# Nanobody design against an NFACT RNA-binding domain-containing protein

The target was an NFACT RNA-binding domain-containing protein from a viral metagenome.

Target sequence: MKIVTRDFDSIDTIIEYKVGTNAQENHNIIDAADPEDIWFHISGCSSCHVICKIPENINDKKILQKIAKQGAVICKANSKYKSYKNVQIDYTKIKNVTKLQTPGSVTVTNLKSVFI

Starting nanobody, numbered sequentially along the chain: DVQLVESGGGLVNPGGSLRLSCAASGRTFSIYAMGWFRQAPGKEREFVVAIFSGGLIEDAVSLEGRFTISRDNAKNTVYLQINSLRPEDTAVYYCASIDPNIYVSDFGPSDVDYWGQGTLVTVSS

Here is the predicted structure of the unmutated complex.
Amino acid sequence: MKIVTRDFDSIDTIIEYKVGTNAQENHNIIDAADPEDIWFHISGCSSCHVICKIPENINDKKILQKIAKQGAVICKANSKYKSYKNVQIDYTKIKNVTKLQTPGSVTVTNLKSVFI
Amino acid sequence: DVQLVESGGGLVNPGGSLRLSCAASGRTFSIYAMGWFRQAPGKEREFVVAIFSGGLIEDAVSLEGRFTISRDNAKNTVYLQINSLRPEDTAVYYCASIDPNIYVSDFGPSDVDYWGQGTLVTVSS
Repeated sequence: MKIVTRDFDSIDTIIEYKVGTNAQENHNIIDAADPEDIWFHISGCSSCHVICKIPENINDKKILQKIAKQGAVICKANSKYKSYKNVQIDYTKIKNVTKLQTPGSVTVTNLKSVFI
Repeated sequence: DVQLVESGGGLVNPGGSLRLSCAASGRTFSIYAMGWFRQAPGKEREFVVAIFSGGLIEDAVSLEGRFTISRDNAKNTVYLQINSLRPEDTAVYYCASIDPNIYVSDFGPSDVDYWGQGTLVTVSS
């Protein structure tokens, strides 16, 4: 497991992003996550899974979008697509993520996307 | 339903080349990741290469760039160019479409939505 932190001055908070480094670890970080944590993955190709915790008092849509954008940047940066342009990163809350039997495989609902 | 039909397999000498084709039926071709797997005698089906709807390519590192995938969305066809063929490349090659709703860490046979019937490539030794 790799941990990446980002400082968000507007809310005086450091957000921690957990990055799985293999298929089993990708499932393990999902198992350890809370239902309202945010999950990230590259759309349509294999990728690491990235999870971050959103502080309970954060409801501002612009701030949430900045946190999500940074999670997408981290997801891309830890992939073999880090130098590609305009990569679609999908994200959703952990409560919308369902593990499959194959390690590191999931199905999801209620996706949002950002292009990085 | 999606149907996948491979062609282009055959007997080749070591160092030769082959181009495999996979004709897909169905309107969902352009949104699927399309790829190739192979199964050598007595071995499990293994991932070779995939091309995604946005043009991203993922290949098996062990094949060291000898396998090149491309797609023609207008013809609903994906191609596999195999160069510098070796006896260990002898296998049945399967075209595959990968379920757009599954998110994976690594591609494997269980992630495939539709399989072709396979085309045999034999490299004489």

All structures and outcomes here are a model's predictions, plausible but never measured.

## Step 1: D59E + N101D + S110T

Binder Asp59, in CDR2, grazed target Lys80. In CDR3, Asn101 brushed target Val106 and Thr107, and Ser110 hydrogen-bonded to target Thr102. With all three swapped, predicted binding was weaker, and the variant could not be placed reliably. Conservative as the swaps were, the combination was dropped, with no single cause identifiable.

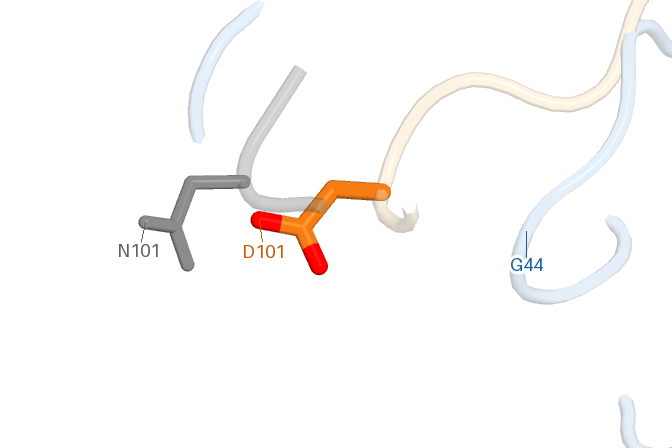
N101D overlaid on the earlier pose near target Gly44, with the old side chain gray, the new one orange and the target blue. In every panel, a dashed line is a polar contact in that particular model; the discussion ignores those that don't recur across predictions.

## Step 2: Y103I

Tyr103 in CDR3 lay against target Trp39, His41, Asp90, Val108 and Leu111, hydrogen-bonded to Asp90, and paired backbones with Val106. Isoleucine weakened predicted binding and left no dependable pose. A short, branched side chain probably could not fill the ring's space, and it had no hydroxyl to offer.

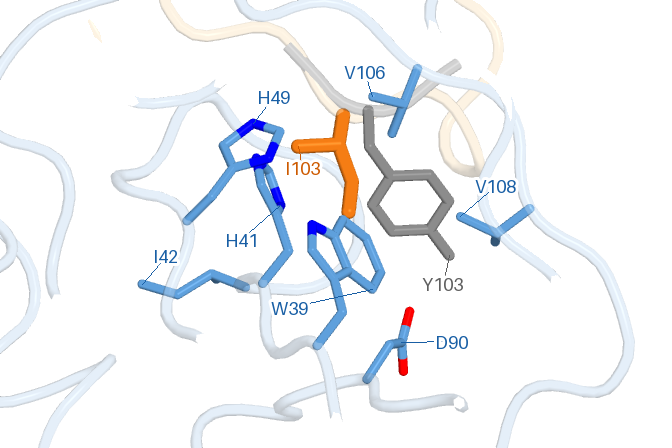
Y103I overlaid on the earlier pose, near target Trp39, His41 and Asp90.

## Step 3: F52S + Y103N

Phe52 in CDR2, which rested on target Gly44 and Cys45, was swapped along with Tyr103, the ring against target Trp39 and His41. Predicted binding was weaker, with an uncertain pose. Asparagine was probably too short to replace tyrosine, though this step did not separate the two swaps.

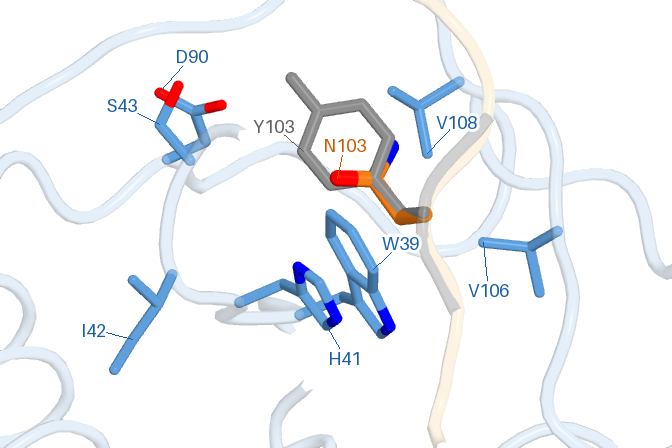
Y103N among target Trp39, His41, Asp90 and Val108.

## Step 4: F52W + Y103D

The same binder positions took a larger ring beside target Gly44 and an acid in place of target Asp90's hydrogen-bond partner. The pair gave weaker predicted binding and no trustworthy placement. Losing the tyrosine ring and bringing like charges together could explain this, while tryptophan's own effect remained unknown.

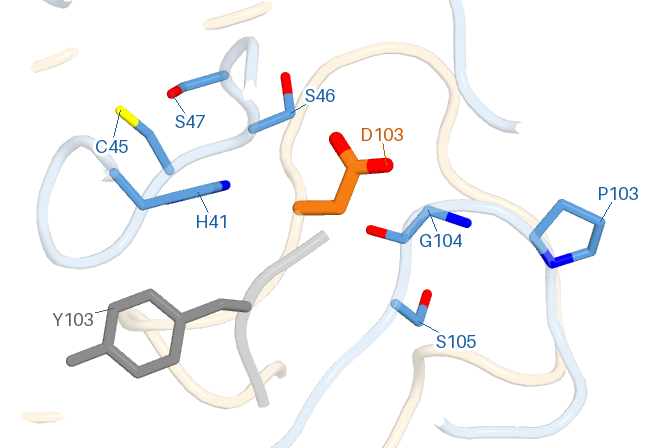
Y103D overlaid on the earlier pose, with target His41, Ser46 and Ser47.

## Step 5: L56K

Leu56 in CDR2 nestled against target Tyr81 and Tyr84. With lysine there, predicted binding weakened and the binder's position became doubtful. These aromatic rings likely suited a compact hydrophobic neighbor better than a flexible, charged one.

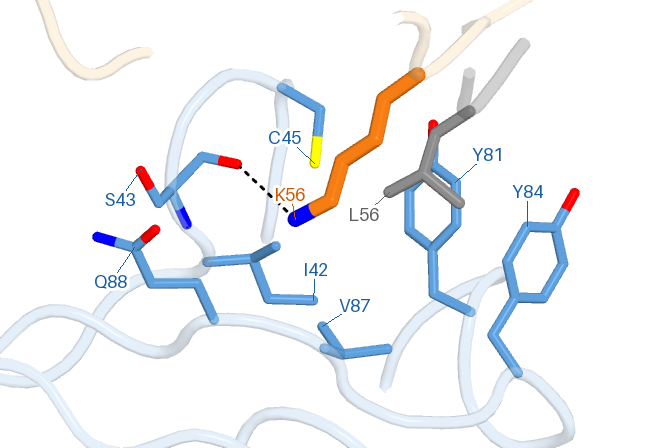
L56K beside target Tyr81, Tyr84 and Val87.

## Step 6: Y103F

This swap removed only the hydroxyl of binder Tyr103, the residue that hydrogen-bonded to target Asp90. Predicted binding was weaker even with the ring retained, and no convincing pose emerged. The site therefore seemed to need the polar tip as well. The starting sequence remained the working design.

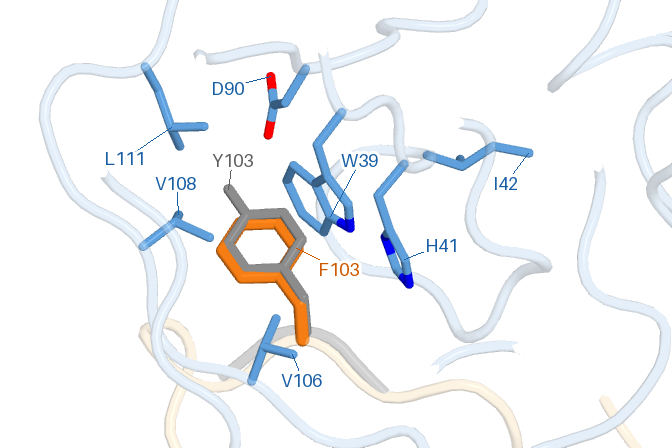
Y103F surrounded by target Trp39, His41, Asp90 and Leu111.

## Step 7: E58D

Glu58 in CDR2 hydrogen-bonded to target Ser46 and lay along target Lys80, forming a salt bridge with it. Shortening it by one carbon strengthened predicted binding, and E58D entered the working design.

Asp58 kept both polar interactions without packing against the lysine, while binder Phe107 lost contact with target Cys45. No new contact explained the gain, but a shorter acid may have given up less flexibility to make the same bonds.

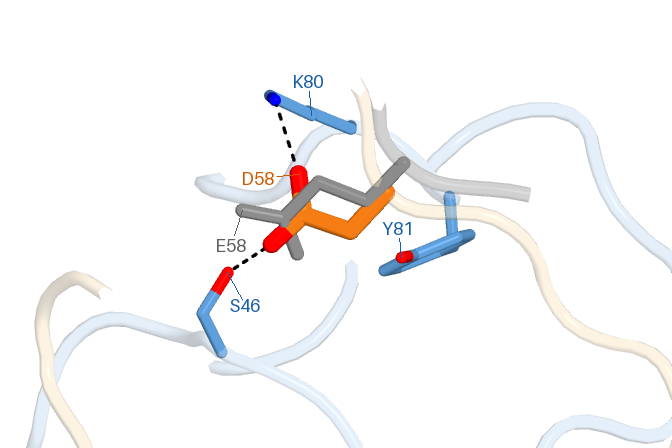
E58D with target Ser46, Lys80 and Tyr81.

## Step 8: I102T + D106K

In CDR3, Ile102 leaned on target Leu100, and Asp106 only skimmed target Ala23 and Ser46. The variant was predicted to bind more weakly and was set aside.

Thr102 made just glancing contact with target Leu100, as did Lys106 with target Ser46, although binder Phe107 regained target Cys45. Either the added polarity at 102 or the charge reversal at 106 could have been responsible.

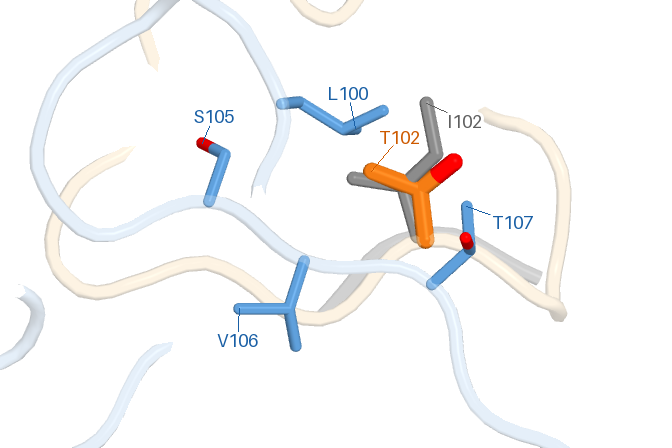
I102T near target Leu100, Val106 and Thr107.

## Step 9: F52S

Binder Phe52, whose ring covered target Gly44 and Cys45, was now swapped alone. Predicted binding grew stronger, and the serine was kept.

Ser52 still touched target Gly44. Binder Asp58 added a hydrogen bond to the backbone of target Ser46, while binder Phe107 and Ser110 recovered their contacts with target Cys45 and Thr102, respectively. Removing the ring may have let the loops settle closer. This also pointed to Y103N as the likely liability in step 3.

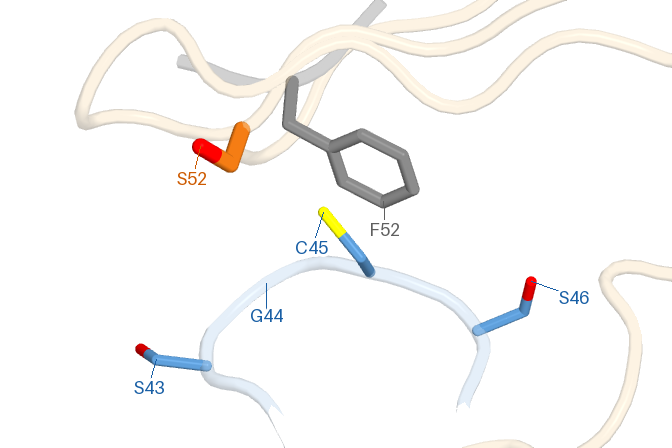
F52S beside the target loop from Ser43 to Ser46.

## Step 10: S52T + L56K

Binder Ser52 sat on target Gly44, and binder Leu56 now touched target Cys45 as well as Tyr81 and Tyr84. Swapping both made predicted binding far weaker, so neither swap was retained.

Thr52 stayed on the glycine. Lys56 hydrogen-bonded to the backbone of target Ser43 and kept Cys45 and Tyr81, but lost Tyr84. Given step 5, lysine was the likelier cause, though threonine's extra methyl might have added crowding.

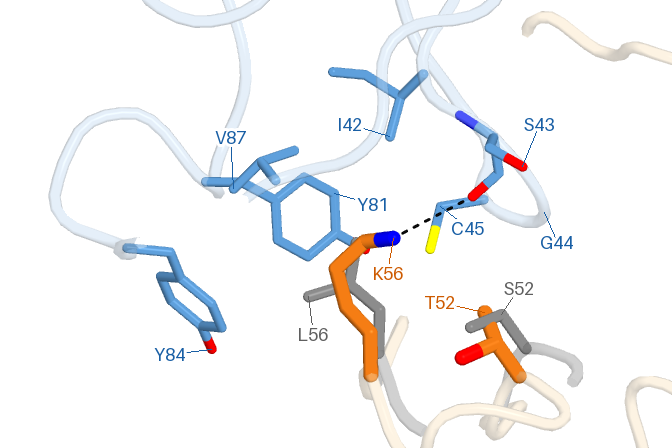
S52T + L56K with target Ser43, Gly44, Tyr81 and Tyr84.

## Step 11: I102V + V104F

Binder Ile102 contacted target Leu100. Nearby in CDR3, Val104 lay against target Ser46 while its backbone hydrogen-bonded to target His41 and Ser47. Stronger predicted binding made this variant the working design.

Both positions kept those contacts, and Phe104 also reached target Cys45. Binder Ser110 and Asp111 settled against target Thr102, while binder Phe107 left target Cys45 and Ser46, and binder Asp58 lost its backbone bond. The new ring plausibly took over covering that target loop, but neither swap was tested alone.

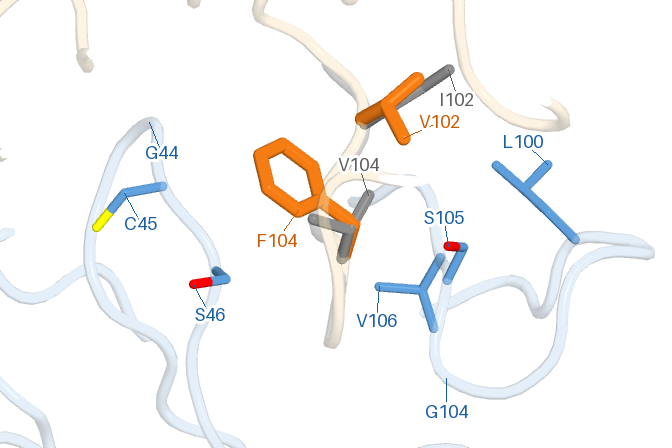
I102V + V104F with target Cys45, Ser46 and Leu100.

## Step 12: G108L + D113S

Neither Gly108 nor Asp113, both in CDR3, had a lasting contact with the target. Together the swaps strengthened predicted binding and were carried forward.

Leu108 rested on target Thr102, where binder Ser110 traded packing for a hydrogen bond, and binder Leu56 gained target Val87. Ser113 still had no regular partner. Leucine's added surface may have helped, as may the removal of a charge or a change in loop shape.

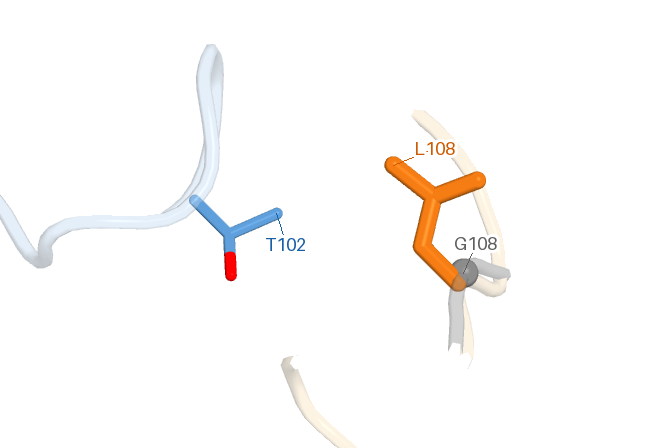
G108L next to target Thr102.

## Step 13: F104Q + D106S + D111N

In CDR3, Phe104 covered target Cys45 and Ser46, Asp106 grazed target Ala23 and Ser46, and Asp111 hydrogen-bonded to target Thr102 and Ser105. Predicted binding was much weaker after these swaps, and the working design stood.

Gln104 kept its backbone bonds but shifted onto target Ser105, and binder Phe107 returned to the vacated patch. Ser106 hardly engaged, and Asn111 held only target Ser105. Packing against target Val87 and Leu100 also disappeared. Losing a hydrophobic side chain at 104 was a plausible cause, though not an isolated one.

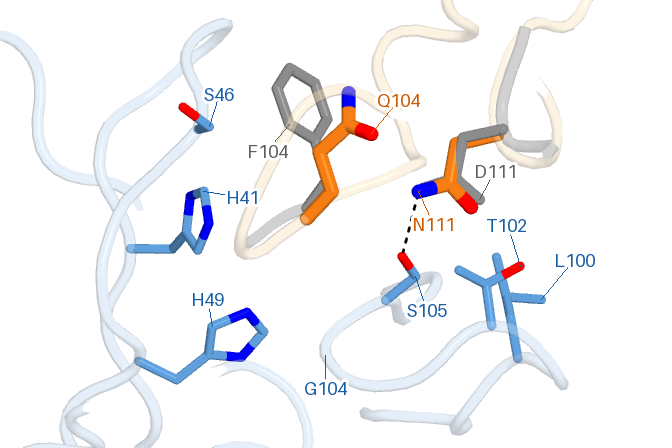
F104Q + D111N with target His41, Ser46, Thr102 and Ser105.

## Step 14: D106E

Binder Asp106, at the fringe of target Ala23 and Ser46, was lengthened with its charge intact. Predicted binding was essentially unchanged, and aspartate stayed. Glu106 merely brushed target Ser46, so the extra reach apparently found nothing useful.

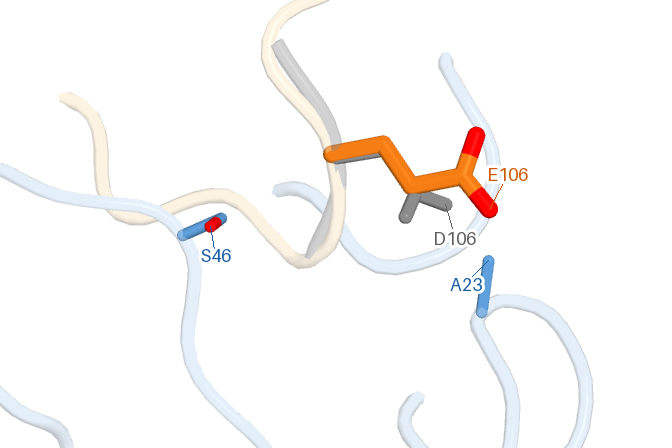
D106E near target Ala23 and Ser46.

## Step 15: Y32R

Tyr32 in CDR1 had no persistent partner on the target. Arginine left predicted binding about the same and was not adopted. It formed no stable contact either, which probably explained the neutral result.

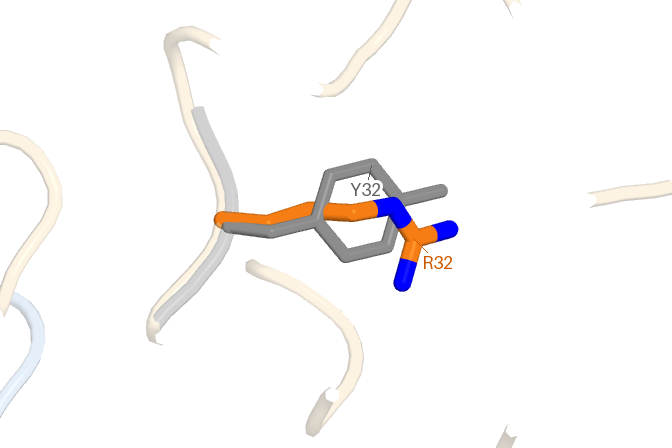
Y32R, with no target residue close enough to be drawn.

## Step 16: F29S + Y32R + D111V

Phe29 and Tyr32 in CDR1 lacked consistent target contacts, whereas binder Asp111 lay against target Thr102 and hydrogen-bonded to it and to target Ser105. Predicted binding became stronger, and all three swaps were kept.

Arg32 now formed a salt bridge with target Asp90, hydrogen-bonded to Ser43 and touched Gly44. Binder Ala33 also met that glycine, binder Asn101 paired backbones with target Val108, and binder Asp58 regained the backbone of target Ser46. Ser29 remained unengaged, Val111 only grazed the aspartate's partners, and binder Val102 and Leu108 lost their packing.

Because Y32R alone had been neutral, one or both companion swaps probably shifted the loops enough for arginine to engage.

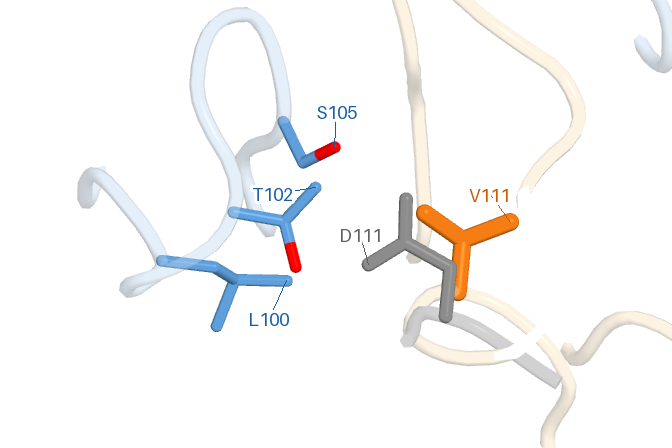
D111V near target Leu100, Thr102 and Ser105.

## The resulting design

The best design came from step 16 and carried F29S + Y32R + F52S + E58D + I102V + V104F + G108L + D111V + D113S. Its predicted binding was far stronger than the starting nanobody's, and its interface was modelled with confidence.

Final sequence: DVQLVESGGGLVNPGGSLRLSCAASGRTSSIRAMGWFRQAPGKEREFVVAISSGGLIDDAVSLEGRFTISRDNAKNTVYLQINSLRPEDTAVYYCASIDPNVYFSDFLPSVVSYWGQGTLVTVSS

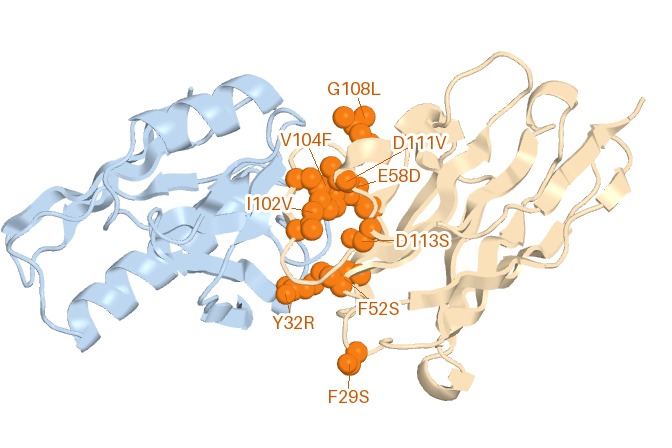
The whole final complex, with the target pale blue, the binder pale orange and side chains that differ from the start as orange spheres.

## What the target wanted from a binder

The predictions favored a CDR3 built around Tyr103, with its ring against target Trp39 and His41 and its hydroxyl available to target Asp90. Backbone hydrogen bonds from binder positions 101, 103, 104 and 105 held this stretch in place. A hydrophobic side chain at 104 appeared to suit target Cys45 and Ser46, with phenylalanine in the best design.

In CDR2, they favored a small serine at 52 against target Gly44, leucine at 56 against target Tyr81 and Tyr84, and a short acid at 58 for target Ser46 and Lys80. Binder Arg32 supplied another partner for target Asp90, but only alongside F29S + D111V. Packing on target Leu100 and Thr102 seemed expendable when other contacts were gained.

The predictions argued most clearly against replacing binder Tyr103, even with phenylalanine, and against lysine at 56. Polar residues at binder positions 102 and 104 and a positive charge at 106 also looked unfavorable, although that evidence came only from combined swaps.